Engineer: The target is a YezG family immunity protein from Xanthomonas, possibly one domain of it: MKSDNEIYNEIASILVDAAPADAEKLKINAEMKHGDDHCKSVYYYENKDGHEDWFIPNGKDINEKIMDLLIDLRRYFRLNNLFKDGSPWVAISMVIDINKSKVYSDFFYE

The starting nanobody, numbered sequentially along its chain, is: QVQLQESGGGLVQAGGSLRLSCAASGNILSLGTVGWYRQAPGKEREFVAAIYLLGSTEYADSVKGRFTISRDNAKNTVYLQMNSLKPEDTAVYYCASYRTGYWGQGTQVTVSS

The predicted pose of the binder on its target:
Amino acid sequence: MKSDNEIYNEIASILVDAAPADAEKLKINAEMKHGDDHCKSVYYYENKDGHEDWFIPNGKDINEKIMDLLIDLRRYFRLNNLFKDGSPWVAISMVIDINKSKVYSDFFYE
Amino acid sequence: QVQLQESGGGLVQAGGSLRLSCAASGNILSLGTVGWYRQAPGKEREFVAAIYLLGSTEYADSVKGRFTISRDNAKNTVYLQMNSLKPEDTAVYYCASYRTGYWGQGTQVTVSS
């Protein structure tokens, strides 16, 4: 089973490879609800001049690949008892700082 | 536009070592995942190794334990350390940026018996 860090790294690599060429930071907001059959993702980038905009990832099945990884991440949380109050998070926000090679995540509960 | 240039190829005896370099003309991190591929005469190009943005690595089964990919961010360079070389490692080696789709020109590695 993949660790949480392996899942974060995989998501980051997919998004960086699919993002606008001048992007220096990326953000994903993904809403999943409670099941494993729904994921609404919105992607944003910021360039070196501070310009921020949304984008559609360039590549095949990016939304599906991200959804599968987020399902795996939620399984990791379940198996390791990491949910607040035992209830799964329903959304995640991730920020990828390309120039610092760093990923930051926040989880959202109902 | 960031460009890639391979170097370090050459002729080496079986069991020997070589270190290939893939130098970027700009910030190597802006290239996303960087991979090494190789192509022997009459064969399809095949995956060798990759280094991801956060530093994790992946290897083809045929090179695991013998080859090591690494990245020096300050020098904007990705390396492929090739140890315990075999004649079947003979090929032109290319580095490529997954984010841009650009390839280097390739460097020849020839491993003699």

Analyst: All structures and binding outcomes here are computed, not measured.

Engineer: The first round changes the binder from L to S at position 54 and Y to P at position 98. What happens?

Analyst: L54 sits in CDR2 and Y98 in CDR3, and neither has known contacts because the starting design cannot be placed reliably on the target. The pair is predicted to be damaging. The variant has no dependable placement either, so the start remains the parent sequence.

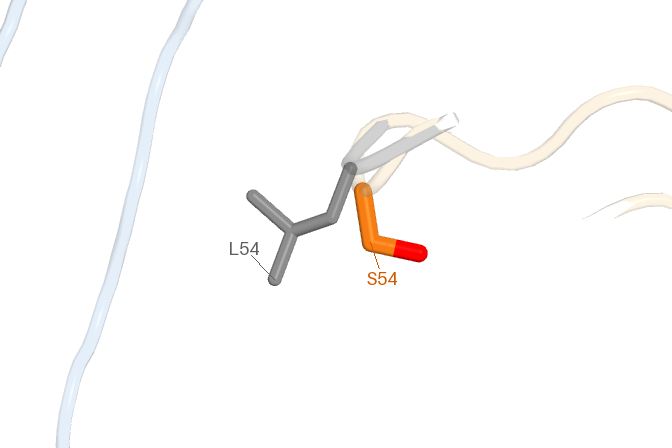
L to S at binder position 54, with the old binder overlaid on the new pose and no target residue near enough to draw; close-ups show old side chains in gray, new ones in orange and target residues in blue. In every panel, a dashed line is a polar contact in that particular model; the description keeps to bonds found in a majority of the models.

Engineer: What about Y to W at position 52 and L to E at position 54?

Analyst: Both are CDR2 residues without established partners. The variant comes out behind in the prediction. It enlarges a ring and adds a negative charge, but with its position still uncertain, no contact explains the result.

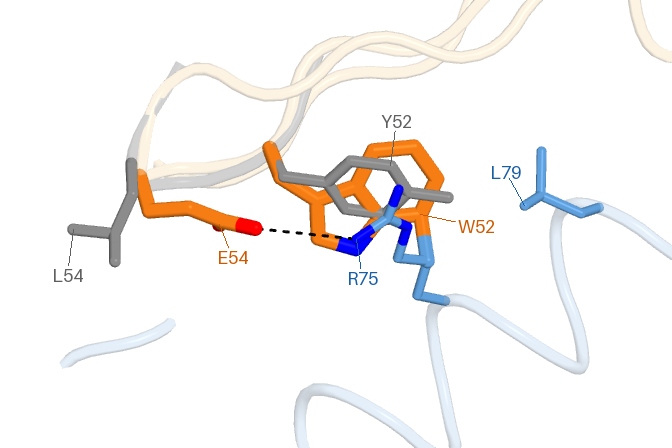
Y to W at position 52 and L to E at position 54 near target R75 and L79, with the old binder overlaid on the new pose.

Engineer: And R to K at position 99 alone?

Analyst: R99 is in CDR3, also with no assignable contacts. This replacement is predicted to be damaging. Lysine keeps the charge and offers fewer hydrogen bond donors, though the model is too unsure to say whether that matters.

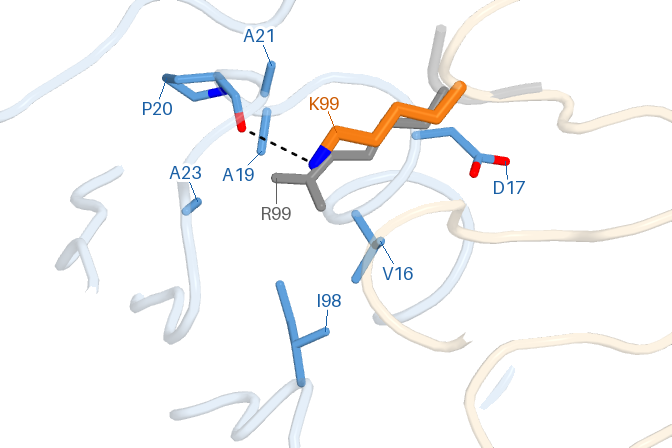
R to K at position 99, with target residues including V16, D17, A21 and A23.

Engineer: How do T to V at position 33 and Y to N at position 98 fare?

Analyst: Neither T33, in CDR1, nor Y98 has a defined partner. Together the replacements come out behind in the prediction. One removes a hydroxyl and the other an aromatic ring, and the binding geometry stays unresolved.

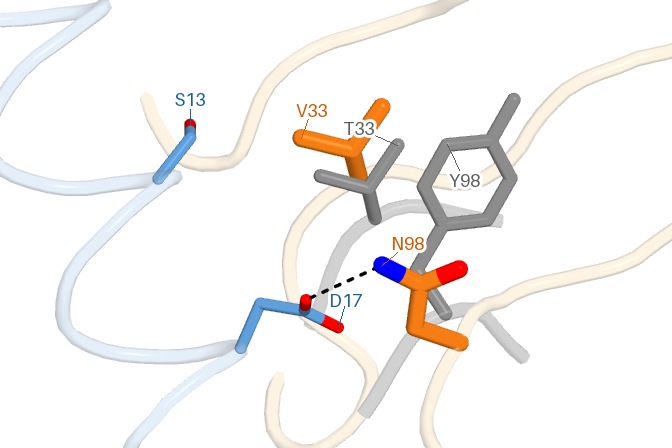
T to V at position 33 and Y to N at position 98, with target S13 and D17.

Engineer: Suppose we combine L to Y at position 54 with R to K at position 99?

Analyst: What these CDR2 and CDR3 residues touch is still unknown. The combination is predicted to be damaging and yields no trustworthy complex. Since K99 also trailed alone, this says little about tyrosine at 54.

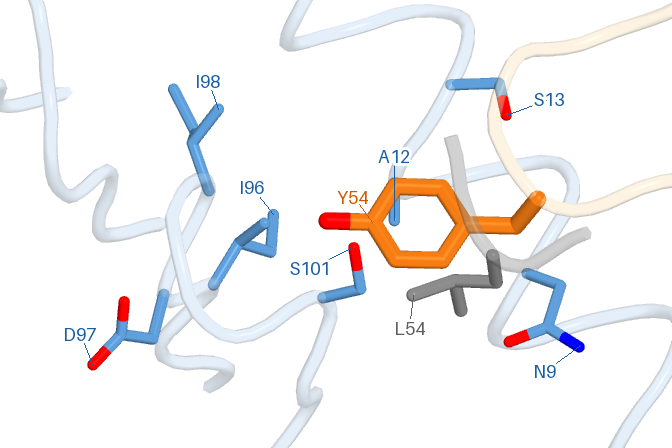
L to Y at position 54, with target residues including N9, A12, S13 and S101.

Engineer: What of L to N at position 54 with Y to F at position 98?

Analyst: Again the old residues have no identifiable contacts. The prediction puts this variant behind. A polar amide in CDR2 and a ring without its hydroxyl in CDR3 leave the placement unsettled, and the parent sequence is unchanged.

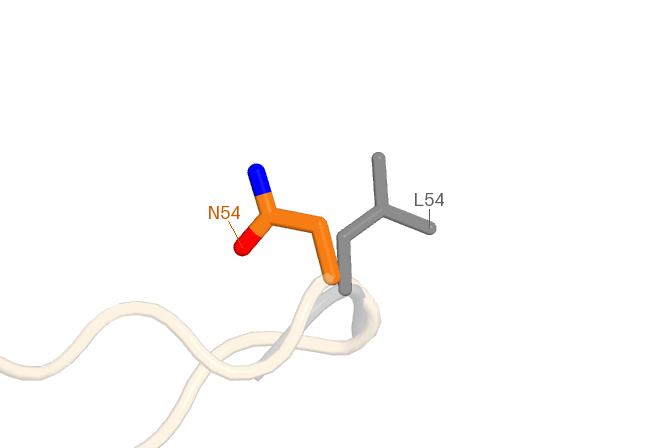
L to N at position 54, with the old binder overlaid on the new pose and no target residue within drawing range.

Engineer: What does L to Y at position 53 do?

Analyst: L53 is another CDR2 residue with no known partner. The replacement is predicted to be advantageous, and Y53 enters the parent sequence. The nanobody now takes a definite position. The tyrosine lies against target A12, S13 and V16 on a helix, and against I96, I98 and S101 beside it. It hydrogen bonds to the backbone of target D97 and I98, while its own backbone bonds to S13. A broad ring with a polar tip probably suits this largely nonpolar patch edged with backbone groups.

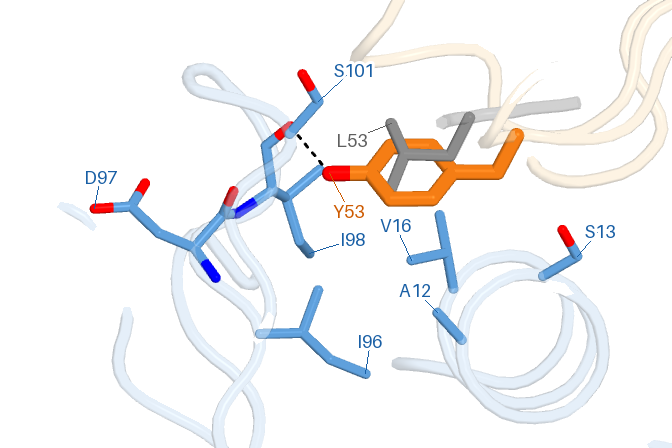
L to Y at position 53, with target residues including A12, S13, V16, I96, D97 and I98.

Engineer: Next come L to A at position 54 and Y to K at position 98.

Analyst: L54 rests on target N9, A12 and S101, while Y98 only grazes D17. The pair comes out far ahead in the prediction, and both are carried forward. A54 still touches N9, and its backbone hydrogen bonds to S13. K98 lies against D17. Elsewhere, binder R99 gains a bond to the V16 backbone, Y53 loses its backbone bond to S13, and L29 and Y53 ease away from S101. A smaller residue may let CDR2 settle, and lysine may complement the acidic D17, but the effects cannot be separated.

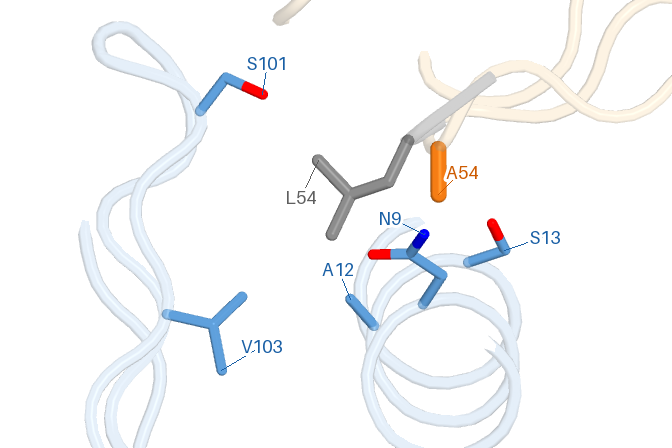
L to A at position 54, with target N9, A12, S13, S101 and V103.

Engineer: How about L to D at position 29?

Analyst: L29, in CDR1, brushes target V16, I98, N99 and S101. The replacement is predicted to be severely damaging, so leucine stays. D29 makes a salt bridge to target K48 and a hydrogen bond to N99, but it also approaches the negatively charged E24. Binder R99 loses its bonds to the V16 and P20 backbone and its contact with A21. Repulsion and those losses probably outweigh the new polar contacts.

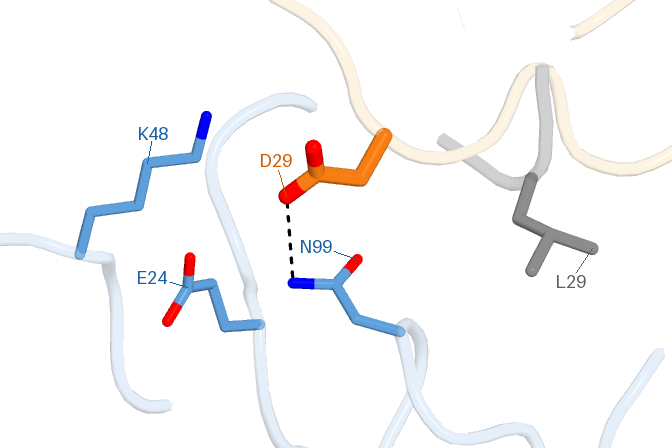
L to D at position 29 beside target E24, K48 and N99, with the old binder overlaid on the new pose.

Engineer: And S to M at position 30 with T to K at position 33?

Analyst: Both are in CDR1. S30 skims target I98 and N99, while T33 hydrogen bonds to D17 through both side chain and backbone. The variant falls far behind in the prediction and no longer docks reliably. Lysine may be too long to reproduce threonine's close fit despite its favorable charge, although M30 could contribute.

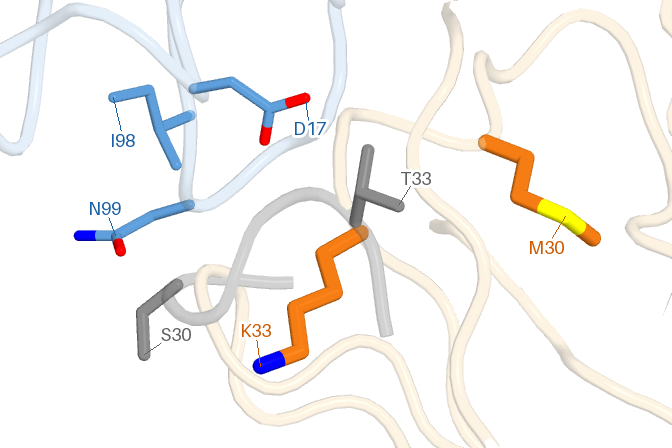
S to M at position 30 and T to K at position 33, with target D17, I98 and N99.

Engineer: What follows from S to L at position 30 and Y to L at position 52?

Analyst: S30 has only that light contact with target I98 and N99, and Y52 hardly reaches S13. These replacements are predicted to be advantageous, and both join the parent sequence. L30 nestles against E24, I98 and N99, and L52 against S13. Binder K98 loses its contact with D17, and R99 a bond to the A21 backbone. The leucines plausibly fill loose spots at the interface, though either might supply most of the gain.

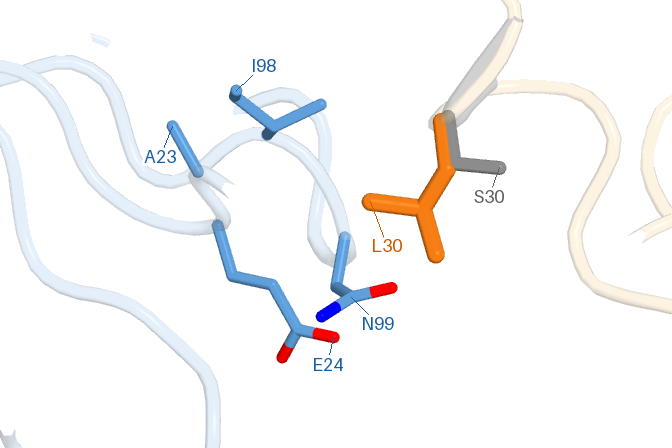
S to L at position 30, with target A23, E24, I98 and N99.

Engineer: What if we take L to W at position 29 and R to D at position 99?

Analyst: L29 lightly meets target V16, I98, N99 and S101. R99 lies along V16, D17 and A21 and hydrogen bonds to the backbone of V16, P20 and A23. The pair is predicted to be very damaging, and no reliable complex remains. Aspartate cannot donate to backbone carbonyls and would bring negative charge near D17. Tryptophan may also crowd its site.

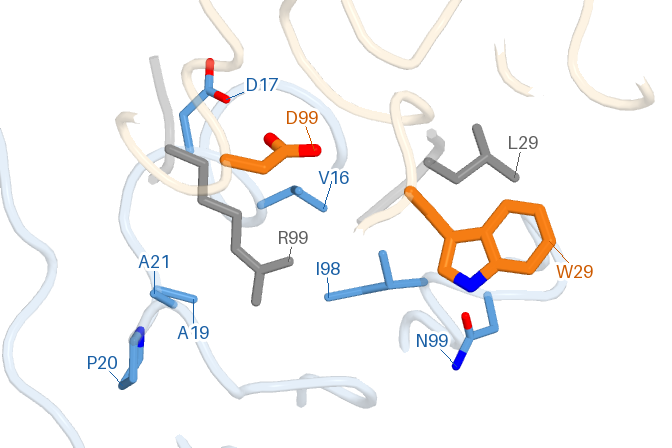
L to W at position 29 and R to D at position 99, overlaid on the earlier pose near target V16, D17, A21, I98 and N99.

Engineer: How does G to S at position 32 go with Y to A at position 53?

Analyst: G32, in CDR1, just reaches target V16 and D17. Y53 covers A12, S13, V16 and I98 and bonds to the I98 backbone. This variant comes out far behind in the prediction, with its placement lost. Alanine would leave the nonpolar patch uncovered, and serine may not fit where glycine did. Either could be responsible.

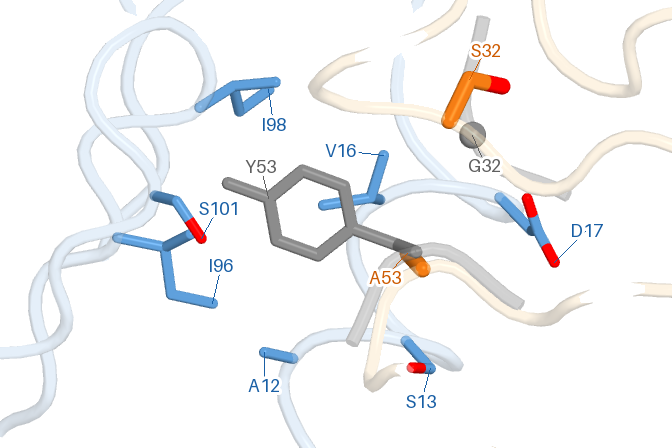
G to S at position 32 and Y to A at position 53, overlaid on the earlier pose near target A12, S13, V16, D17 and I98.

Engineer: And N to G at position 27 with Y to F at position 53?

Analyst: N27, in CDR1, hydrogen bonds to target N99, and Y53 has its ring on the patch and its bond to the I98 backbone. The pair is predicted to be strongly damaging. F53 covers the patch and reaches I96 and S101, but cannot make that bond, and G27 has no lasting contact. Binder L30 leaves E24, I98 and N99, while L31 meets I98 and K98 regains D17. Ring contact alone seems insufficient when both hydrogen bonds go and CDR1 shifts.

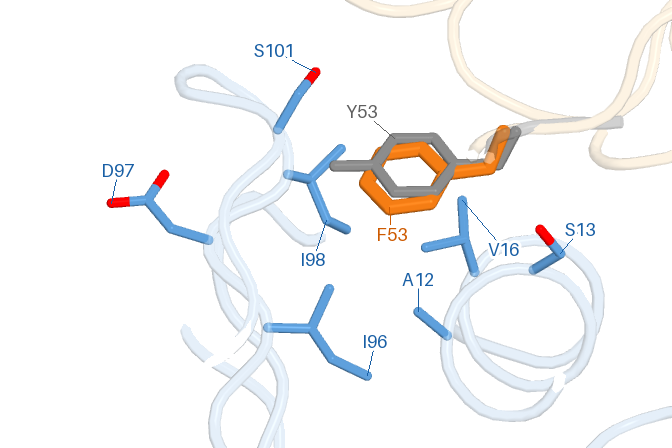
Y to F at position 53, with target residues including A12, V16, I96, I98 and S101.

Engineer: What about T to I at position 33 by itself?

Analyst: T33 holds target D17 through its hydroxyl and its backbone. The prediction puts the replacement far behind, and the docking becomes uncertain. Isoleucine keeps threonine's branching but sets a larger, nonpolar group against a carboxylate. With nothing else changed, this suggests that the site needs a small hydrogen bond donor.

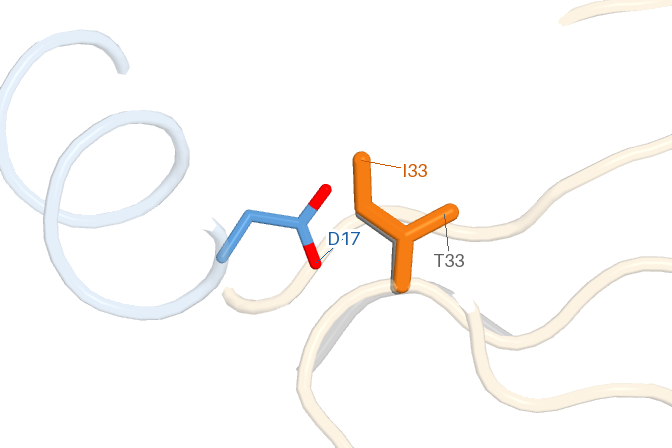
T to I at position 33, with target D17.

Engineer: Then T to K at position 33 with Y to V at position 53?

Analyst: The old residues supply the bonds to target D17 and the cover over A12, S13, V16 and I98. Replacing both is predicted to be heavily damaging and leaves no credible arrangement, so the parent sequence stands. Valine is probably too short to span the patch, and lysine again may fit poorly at D17, but their shares are unknown.

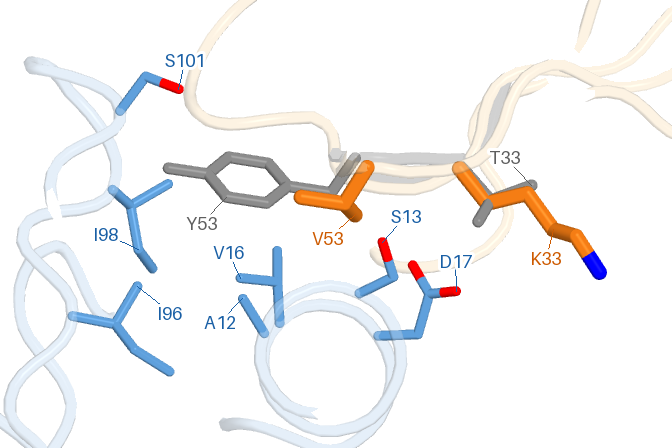
T to K at position 33 and Y to V at position 53, overlaid on the earlier pose near target A12, V16, D17 and I98.

Engineer: What happens with Y to W at position 53 and R to K at position 99?

Analyst: Y53 sits on that same patch, bonded to the target I98 backbone. R99 touches V16, D17 and A21 and bonds to the backbone of V16, P20 and A23. The pair comes out ahead in the prediction and becomes the parent sequence. W53 keeps tyrosine's contacts, including the hydrogen bond, and extends to I96, S101 and V103. K99 touches V16 and A21 and bonds to the backbone of A21 and A23, while K98 returns to D17. The larger ring is a plausible source of the gain. Lysine alone trailed in the starting design, but neither replacement is isolated in this setting.

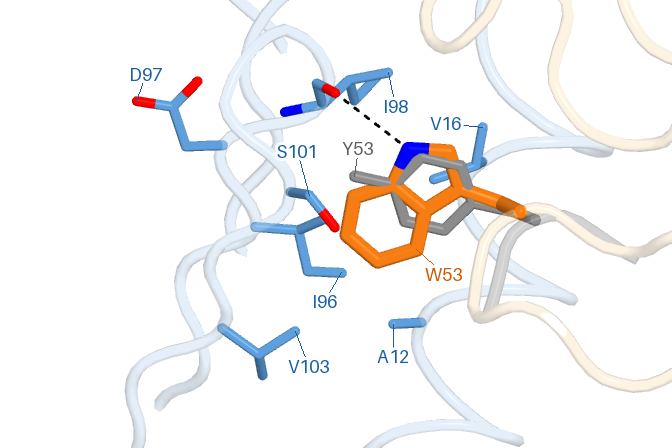
Y to W at position 53, with target residues including A12, V16, I96, I98, S101 and V103.

Engineer: And K to L at position 99?

Analyst: K99 lies against target V16 and A21 and bonds to the loop backbone at A21 and A23. The replacement is predicted to be severely damaging, with no stable placement, so lysine stays. Leucine offers nonpolar bulk but no side chain donor. The loop's carbonyls probably need the positive tip that lysine and arginine share.

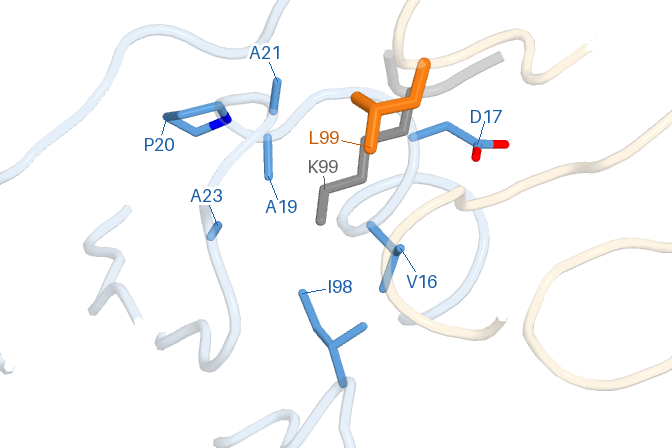
K to L at position 99, overlaid on the earlier pose near target V16, D17, P20, A21 and A23.

Engineer: Which design is best overall?

Analyst: The one carrying L30, L52, W53, A54, K98 and K99. It comes out far ahead of the start in the prediction, and its modelled interface is well defined: QVQLQESGGGLVQAGGSLRLSCAASGNILLLGTVGWYRQAPGKEREFVAAILWAGSTEYADSVKGRFTISRDNAKNTVYLQMNSLKPEDTAVYYCASKKTGYWGQGTQVTVSS

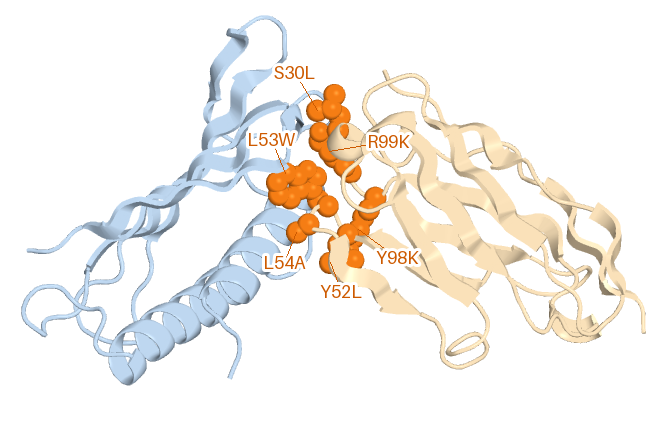
The whole final complex, with the target in pale blue, the binder in pale orange and side chains that differ from the start as orange spheres.

Engineer: So what does this target want from a binder?

Analyst: The predictions favor a large aromatic residue that can donate a hydrogen bond at binder position 53, covering the target patch around A12, V16, I96 and I98 and bonding to the I98 backbone. They favor threonine at 33 against target D17, and a long, positive side chain at 99 for the loop backbone around A21 and A23.

Around these anchors, the favored design has N27 bonding to target N99, leucines at 29, 30 and 52, a small residue at 54 and lysine at 98 beside D17. Most of those choices rest on paired replacements and are less certain.

The clearest things to avoid are aspartate at 29 near target E24, a bulky nonpolar residue at 33, and leucine in place of the positive charge at 99. Lysine at 33, aspartate at 99, and shrinking 53 or removing its donor also fare badly in the predictions, though always alongside another change.